How does a small helical protein hold on to a surface that is greasy in places and strongly polar in others? That was the problem posed by the HTH gntR-type domain-containing protein from Arthrobacter. The site offered helical leucines and a tyrosine mixed with histidines, a lysine and arginines, beside a glycine-containing turn between two strands. A partner had to cover the hydrocarbon without stranding the polar groups.

The target sequence was: MLIRLTPDNASPLHEQIAGAIRQGILEGSLVDGERLPAAKALGESLGVSLHTVLHAYQDLRGQGLIELRRGRGAVVTAPETASREHATRILDEAARQLAGLGLSTETTLALFRQRLDRGKAS

The starting binder, 73 residues long, was: SRRRFELILDYFPSYYLLYKMADEEEEGEEEFEEAASEFEKEFAAEFKAAGGSDEEAEEFIAEMREYAREQLQ

Predicted complex (target, then binder):
Amino acid sequence: MLIRLTPDNASPLHEQIAGAIRQGILEGSLVDGERLPAAKALGESLGVSLHTVLHAYQDLRGQGLIELRRGRGAVVTAPETASREHATRILDEAARQLAGLGLSTETTLALFRQRLDRGKAS
Amino acid sequence: SRRRFELILDYFPSYYLLYKMADEEEEGEEEFEEAASEFEKEFAAEFKAAGGSDEEAEEFIAEMREYAREQLQ
Repeated sequence: MLIRLTPDNASPLHEQIAGAIRQGILEGSLVDGERLPAAKALGESLGVSLHTVLHAYQDLRGQGLIELRRGRGAVVTAPETASREHATRILDEAARQLAGLGLSTETTLALFRQRLDRGKAS
Repeated sequence: SRRRFELILDYFPSYYLLYKMADEEEEGEEEFEEAASEFEKEFAAEFKAAGGSDEEAEEFIAEMREYAREQLQ
């Protein structure tokens, strides 16, 4: 697993680590059931503290993207590949159509969040 | 003091995760103790930089250790 960190980025290092792993899961380069490195080993490899890696892993766990499995440690939990690809196709088409309406990225994100939140409140 | 409170809220769940991962990965006791020591030193350094005392840091470390060990039994 290859993770690139940007020192002095506005984003904290734990967010960069979690973001890179999340991106790998969403793109399919990290698959359901794949083991993540032990947190100490990853921290040594990346030159960051153990706490920084654990913070990233805790964030991913809270988001449902990894879980602890007996005898395996931290394991990727991802939606079925077909479901991820289908969701991506839906989002690509929606983004294209909304851009065609002249909506800004910021407006589009705000509207989408609103729609998702209304679905949960229902 | 707010910074110290935030450190406690951040480090406590991460310390528990360290114990859980070591148990799930079936790591040896020596390997785990080495990782735990590094984690505790980082907490203590940040806690004291935020104005906490050495004694308070050691008390929180002892609490984290005890809680995590009880959860693994």

Nothing was tested at the bench, so every structure and every effect on binding here is a model's prediction. A script chose the mutations, all in the binder, and each mutant was compared with the current lead. At first that was the starting design, which the model could not place on the target with confidence.

## Mutant 1

Asp10Asn/Glu42His removed an acid from each of the binder's first two helices, neither with a reliable contact. The mutant was expected to reduce affinity. It too lacked a dependable pose, so contacts offered no explanation.

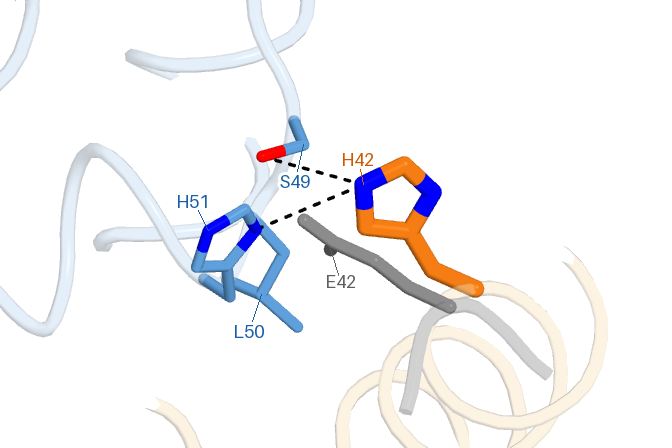
Glu42His near target Ser49, Leu50 and His51, with the old side chain gray, the new one orange and target residues blue. Throughout, dashed lines are the polar contacts of just the one model drawn; the text counts only contacts that most of the models share.

## Mutant 2

Tyr11Gly/Ala35Val stripped a ring from helix 1 and added a branched side chain to helix 2, where neither original had a known partner. The modelled interface deteriorated, and placement stayed uncertain. Both replacements are poorer helix formers, which may have mattered.

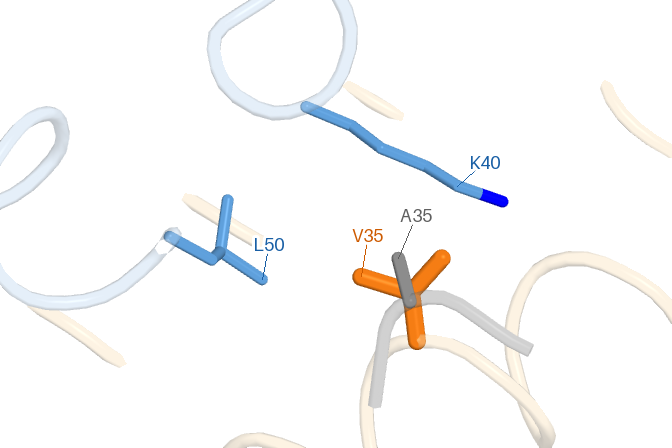
Ala35Val beside target Lys40 and Leu50.

## Mutant 3

Leu18Gln/Glu38Phe made a greasy position in helix 1 polar and an acidic one in helix 2 greasy, again with no established contacts. Predicted affinity fell. With the binder still unplaced, the cause was unclear.

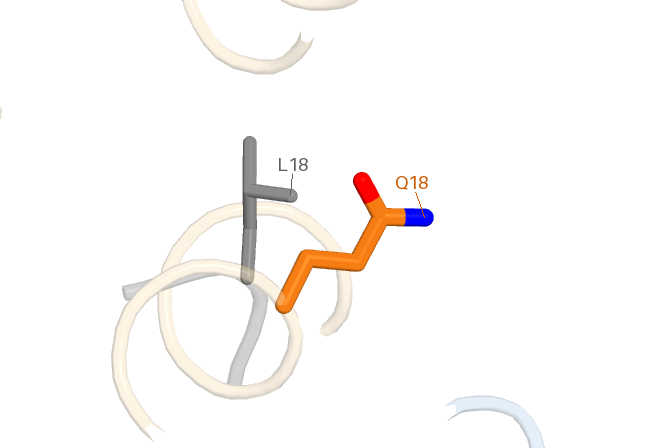
Leu18Gln, with the old binder laid onto the new pose and no target residue close enough to draw.

## Mutant 4

Tyr11Glu/Glu34Ser put an acid into helix 1 and took one from helix 2, at residues with no assignable contacts. This pair was expected to reduce affinity. No trustworthy pose emerged to say why, and the starting design remained the current lead.

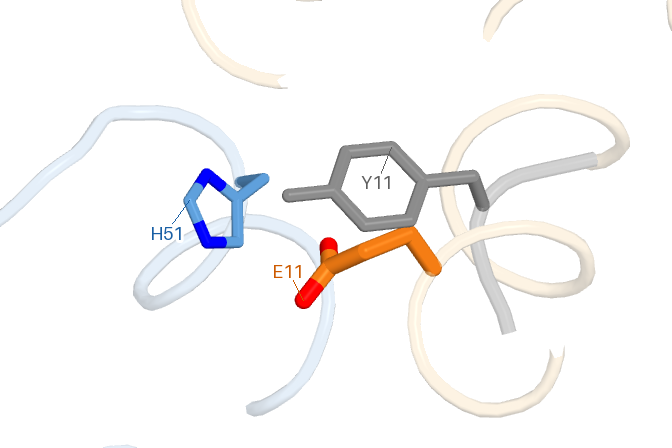
Tyr11Glu near target His51.

## Mutant 5

Ser14His/Glu24Ala changed two helix 1 residues without known partners, adding an imidazole and trimming an acid to a methyl. The modelled interface improved greatly, and this became the current lead.

The binder now had a defined pose. His14 hydrogen-bonded to target His51 and lay against that residue, Leu54, His55 and Gln58. Ala24 made backbone-to-backbone hydrogen bonds with target Gly71 and Arg72. Plausibly, histidine suited a patch needing both a flat surface and a polar partner, while alanine let the main chains approach. The two mutations arrived together, so their shares were unknown.

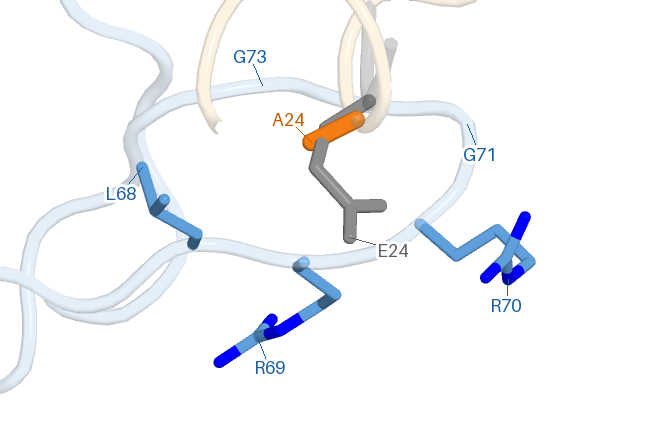
Glu24Ala beside target Leu68, Arg69, Arg70, Gly71 and Gly73.

## Mutant 6

Next came Asp10His/Lys20Met. Asp10 had hydrogen-bonded to target His51, while Lys20 rested on target Leu68, near the like charge of Arg61. A large loss of affinity was predicted, and the pose became unreliable. Methionine should have relieved the repulsion, so perhaps a ring at position 10 crowded target His51, though either mutation could have been responsible.

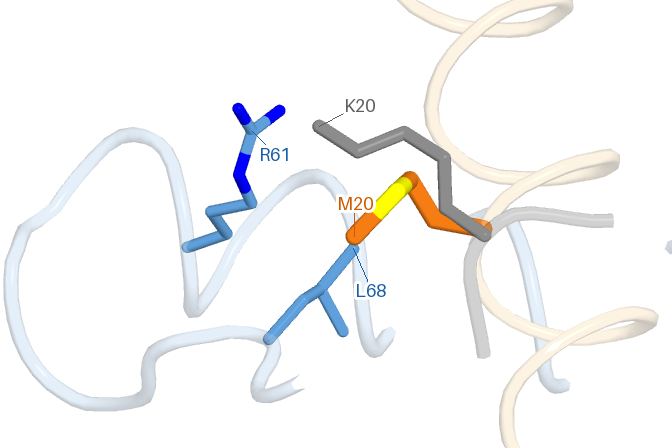
Lys20Met near target Arg61 and Leu68.

## Mutant 7

Lys20Tyr/Glu25Tyr replaced that same lysine and a helix 1 glutamate that touched target Ala38 and Gly73. The modelled interface deteriorated.

Tyr20 kept the contact with target Leu68. Tyr25 hydrogen-bonded to the backbone of target Leu36, Pro37 and Ala74, binder Met21 reached target Ala39, and binder Ala24 gained a backbone bond to target Gly73. Binder Asp10, however, lost its bond to target His51. The rings may have shifted the helix, but the added contacts left the result largely unexplained.

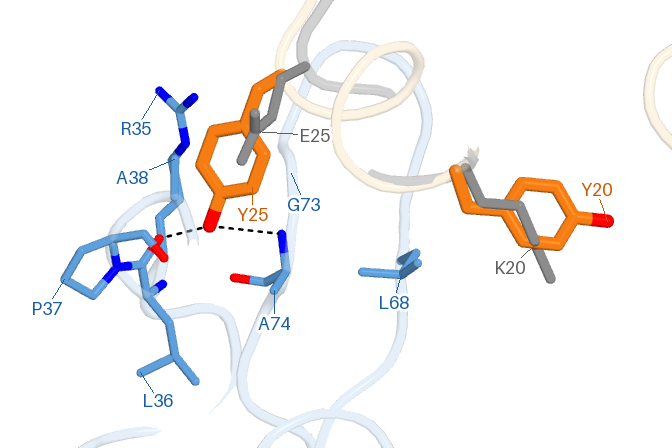
Lys20Tyr/Glu25Tyr among target Arg35, Leu36, Pro37, Ala38, Leu68, Gly73 and Ala74.

## Mutant 8

Tyr11Phe/Leu17Ile removed a hydroxyl and moved a methyl in helix 1. Tyr11 had leaned on target His51, and Leu17 on target Leu54, Tyr57 and Gln58. The pair was expected to reduce affinity sharply, and the model could no longer place the binder. Isoleucine branches next to the backbone and may have fitted leucine's space poorly, although the missing hydroxyl could also have counted.

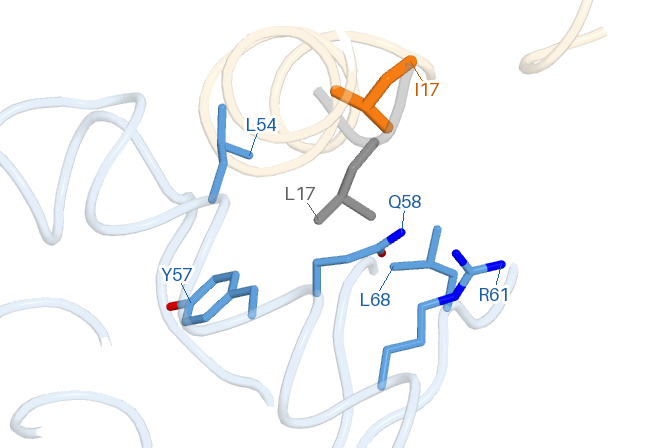
Leu17Ile, laid onto the earlier design's pose, with target Leu54, Tyr57, Gln58, Arg61 and Leu68.

## Mutant 9

In Glu27Tyr/Glu38Asp, the first residue sat in the binder's loop with no steady contact. Glu38 had formed a salt bridge with target Lys40 and touched Leu50, close to the like charge of Glu44. The modelled interface deteriorated badly.

Tyr27 only grazed target Ala38. Asp38 kept the salt bridge but lost target Leu50, suggesting that reaching this leucine mattered more than the charge pair, if the loop tyrosine was not to blame.

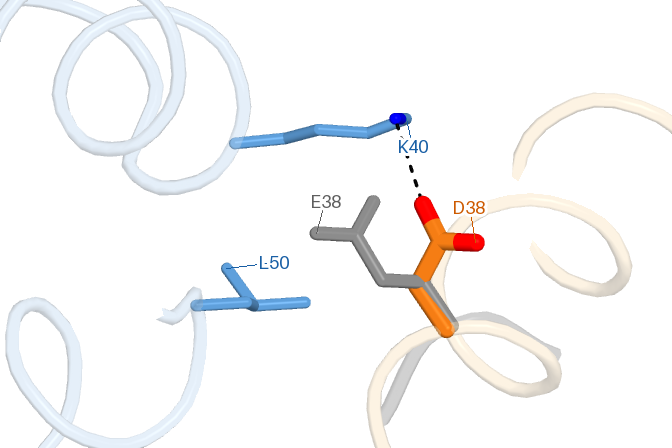
Glu38Asp beside target Lys40 and Leu50.

## Mutant 10

Leu18Ala/Glu26Thr shortened a helix 1 residue touching target Leu54 and a loop residue touching target Gly71. Predicted affinity dropped steeply, and no dependable pose remained. Alanine probably left a gap against the target's leucine, though the loop change may have contributed.

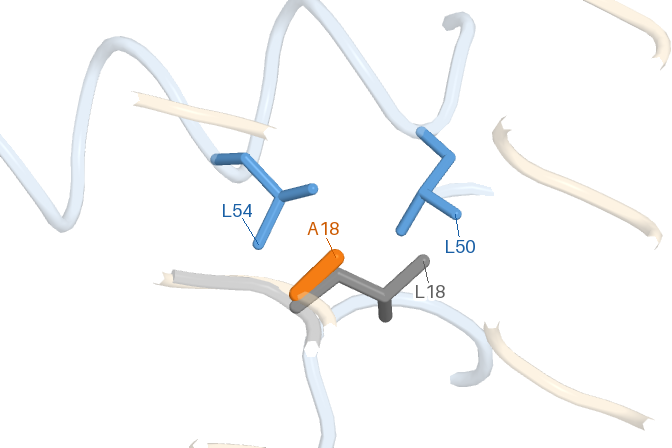
Leu18Ala near target Leu50 and Leu54.

## Mutant 11

Asp23Ile/Glu38Gln removed two salt bridges, from Asp23 in helix 1 to target Arg70 and from Glu38 to target Lys40. The mutant was expected to enhance affinity and became the current lead.

Ile23 made no lasting contact. Gln38 lay against target Lys40 and Leu50, apparently keeping glutamate's reach without its repulsion from target Glu44. Binder Ala24 added a backbone bond to target Gly73, while binder Asp10 lost its bond to target His51 and Lys20 left target Leu68. Neither mutation was isolated, but these salt bridges seemed dispensable.

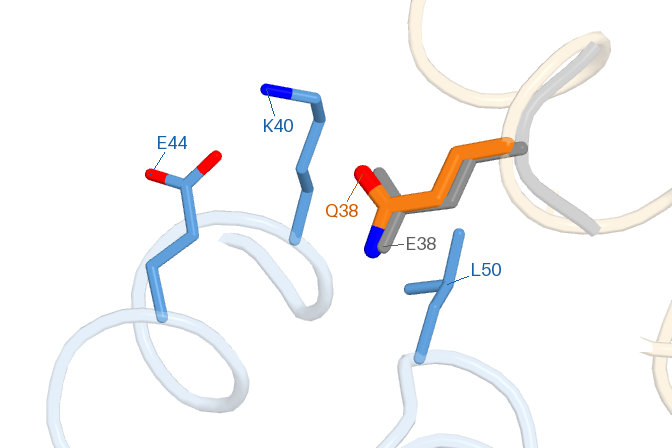
Glu38Gln with target Lys40, Glu44 and Leu50.

## Mutant 12

His14Tyr/Ala24Val enlarged both the histidine on the target's His51 to Gln58 patch and the alanine bonded to the backbone of target Gly71, Arg72 and Gly73. The modelled interface deteriorated severely, leaving the pose in doubt. Tyrosine may have been too long for its patch, or valine too bulky for the main chains to meet.

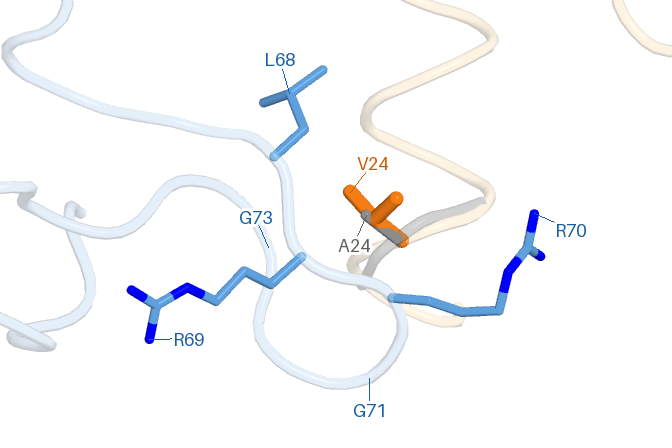
Ala24Val beside target Leu68, Arg69, Arg70, Gly71 and Gly73.

## Mutant 13

Asp10Ala/Phe39Trp altered an aspartate that by now only brushed target His51, and a helix 2 phenylalanine nestled against target Leu50, His51 and Leu54. This was expected to reduce affinity greatly, and the binder lost its defined position. Since Asp10 had been doing little, an oversized indole seemed the likelier cause.

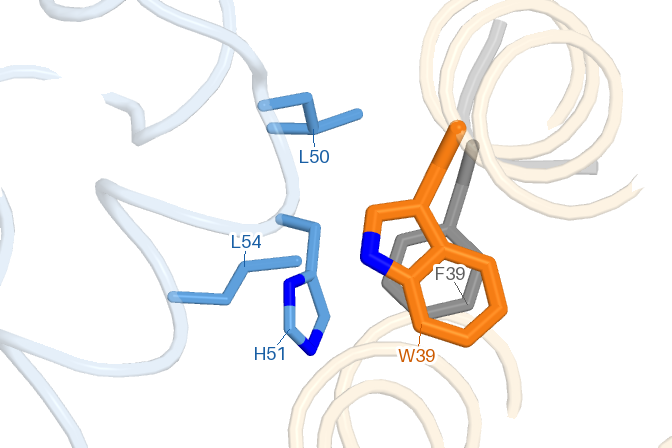
Phe39Trp, laid onto the earlier design's pose, with target Leu50, His51 and Leu54.

## Mutant 14

With Leu18Asn/Ala35Leu, the leucine touching target Leu54 turned polar, and the helix 2 alanine touching target Lys40 grew. The modelled interface deteriorated markedly, with no credible pose. As with glutamine and alanine earlier, position 18 may have missed a full-sized hydrophobic side chain, though crowding at position 35 was also possible.

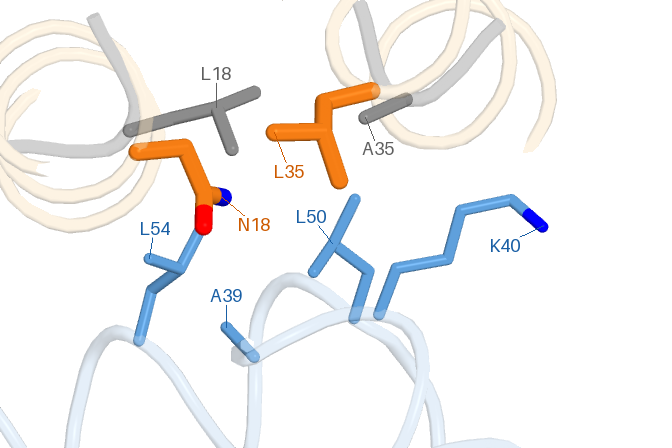
Leu18Asn/Ala35Leu, laid onto the earlier design's pose, with target Ala39, Lys40, Leu50 and Leu54.

## Mutant 15

Glu25Tyr/Gln38Phe put rings in place of the glutamate touching target Ala38 and Gly73 and the glutamine touching target Lys40 and Leu50. The model predicted much weaker binding.

Tyr25 again bonded to the backbone of target Leu36, Pro37 and Ala74, and it also touched Arg35. Phe38 kept target Leu50, but neither it nor binder Ala35 reached target Lys40. Perhaps the rings displaced helix 2; for a second time, Tyr25's extra bonds came with no overall benefit.

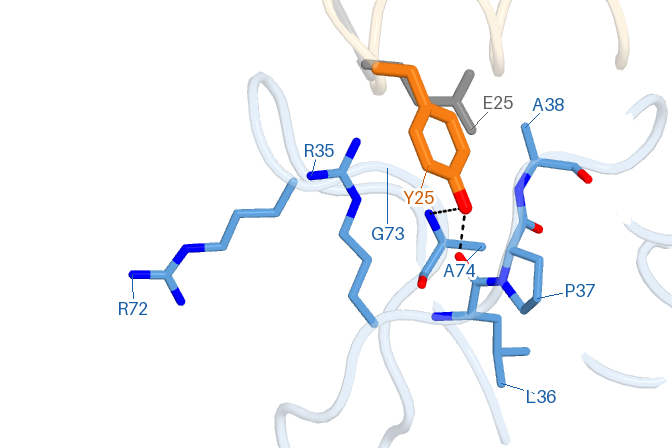
Glu25Tyr among target Arg35, Leu36, Pro37, Ala38, Arg72, Gly73 and Ala74.

## Mutant 16

His14Ser/Gln38Asn restored the original serine at the target's His51 to Gln58 patch and shortened the glutamine lying on target Lys40 and Leu50. Affinity was expected to fall substantially.

A pose survived, but Ser14 merely skimmed target His51, Leu54 and His55, and Asn38 held no steady contact. Binder Ala35 lost target Lys40, and binder Glu42 lost target Ser49 and its bond to the Leu50 backbone. Binder Asp10 bonded to target His51 and His55, and Lys20 regained target Leu68, without making up the difference. Both replacements were probably too short.

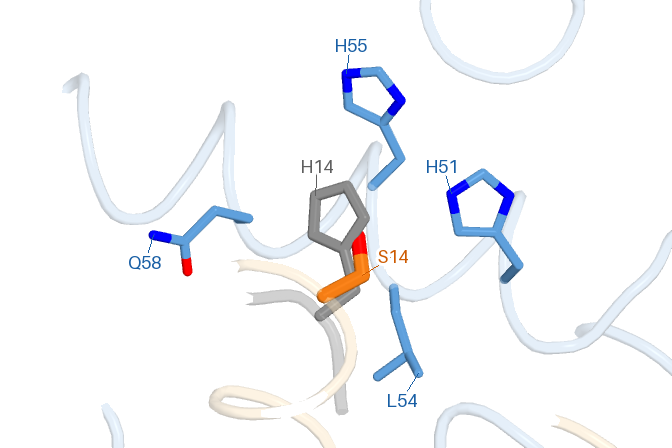
His14Ser with target His51, Leu54, His55 and Gln58.

## Mutant 17

Tyr11Gln/His14Tyr changed two helix 1 residues that met target His51, Tyr11 by leaning on it and His14 through a hydrogen bond as well. The modelled interface deteriorated heavily, and placement became uncertain. Tyrosine at position 14 was again a suspect, but losing the ring at position 11 may also have uncovered the target's histidine.

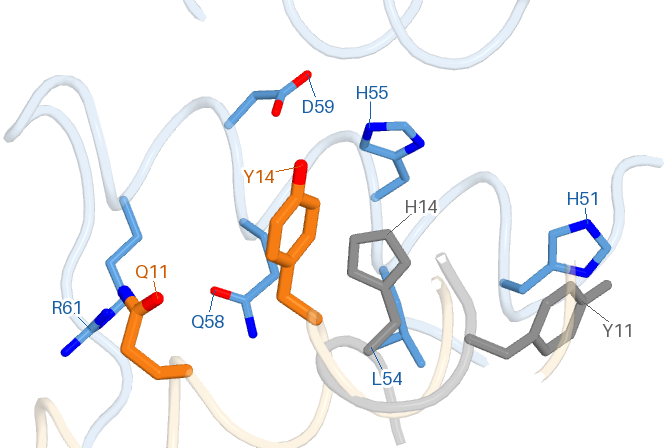
Tyr11Gln/His14Tyr near target His51, Leu54, His55, Gln58, Asp59 and Arg61.

## Mutant 18

Asp10Ser/Tyr16Val shrank two helix 1 residues, one in glancing contact with target His51 and the other with no steady partner. The modelled interface improved, making this the current lead.

Ser10 hydrogen-bonded to target His51, Val16 stayed clear of the target, and binder Ala35 lost target Lys40. A small neutral hydroxyl plausibly suited the histidine, though an indirect effect of Val16 could not be excluded.

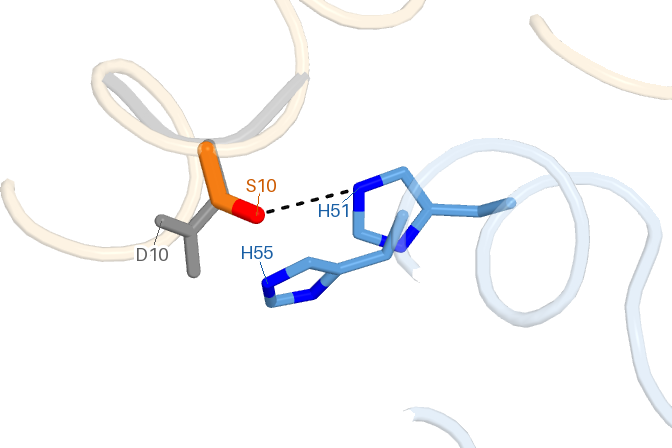
Asp10Ser beside target His51 and His55.

## Mutant 19

His14Tyr/Leu17Ile altered helix 1 neighbours that shared target Leu54 and Gln58, with His14 also meeting target His51 and His55, and Leu17 target Tyr57. The pair was expected to reduce affinity considerably, and no reliable pose remained. Every mutant carrying Tyr14 or Ile17 had lost its pose, which suggested a tight shape requirement, although neither mutation was tried alone.

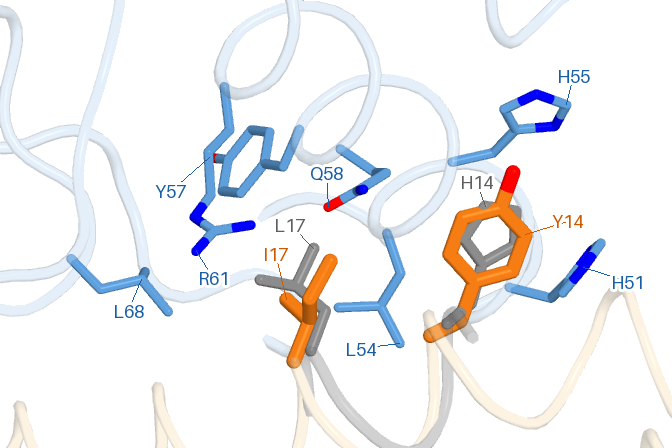
His14Tyr/Leu17Ile with target His51, Leu54, His55, Tyr57, Gln58, Arg61 and Leu68.

## What the target wanted

The best design overall was mutant 18, carrying Asp10Ser/Ser14His/Tyr16Val/Asp23Ile/Glu24Ala/Glu38Gln. Its modelled interface was confident and far better than that of the start.

Its sequence was: SRRRFELILSYFPHYVLLYKMAIAEEEGEEEFEEAASQFEKEFAAEFKAAGGSDEEAEEFIAEMREYAREQLQ

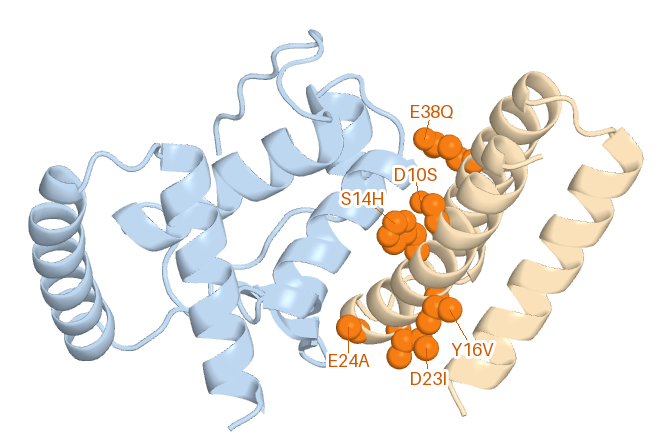
The final complex, with the target pale blue, the binder pale orange and side chains that differ from the start as orange spheres.

All mutations came in pairs, so preferences at single positions remained inferences. Around target His51, the predictions favored a small hydrogen-bonding serine at binder position 10, tyrosine at 11 and histidine at 14. Over target Leu50, Leu54 and Tyr57, they favored keeping binder Leu17, Leu18 and Phe39, with Met21 spanning target Tyr57 and Leu68.

At the target's Gly71 to Gly73 turn, they favored a small alanine at binder position 24, where the main chains bonded, with Glu25 and Glu26 alongside. Near target Leu50, they favored a long, neutral glutamine at binder position 38, while binder Glu42 bonded to the backbone of target Leu50 and His51.

The predictions argued against tyrosine or serine at binder position 14, branching near the backbone at 17 or 24, small or polar residues at 18, short side chains at 38, and added bulk at 25, 38 or 39. Overall, they favored closely fitted side chains and a few well-placed hydrogen bonds over salt bridges or simply more contact.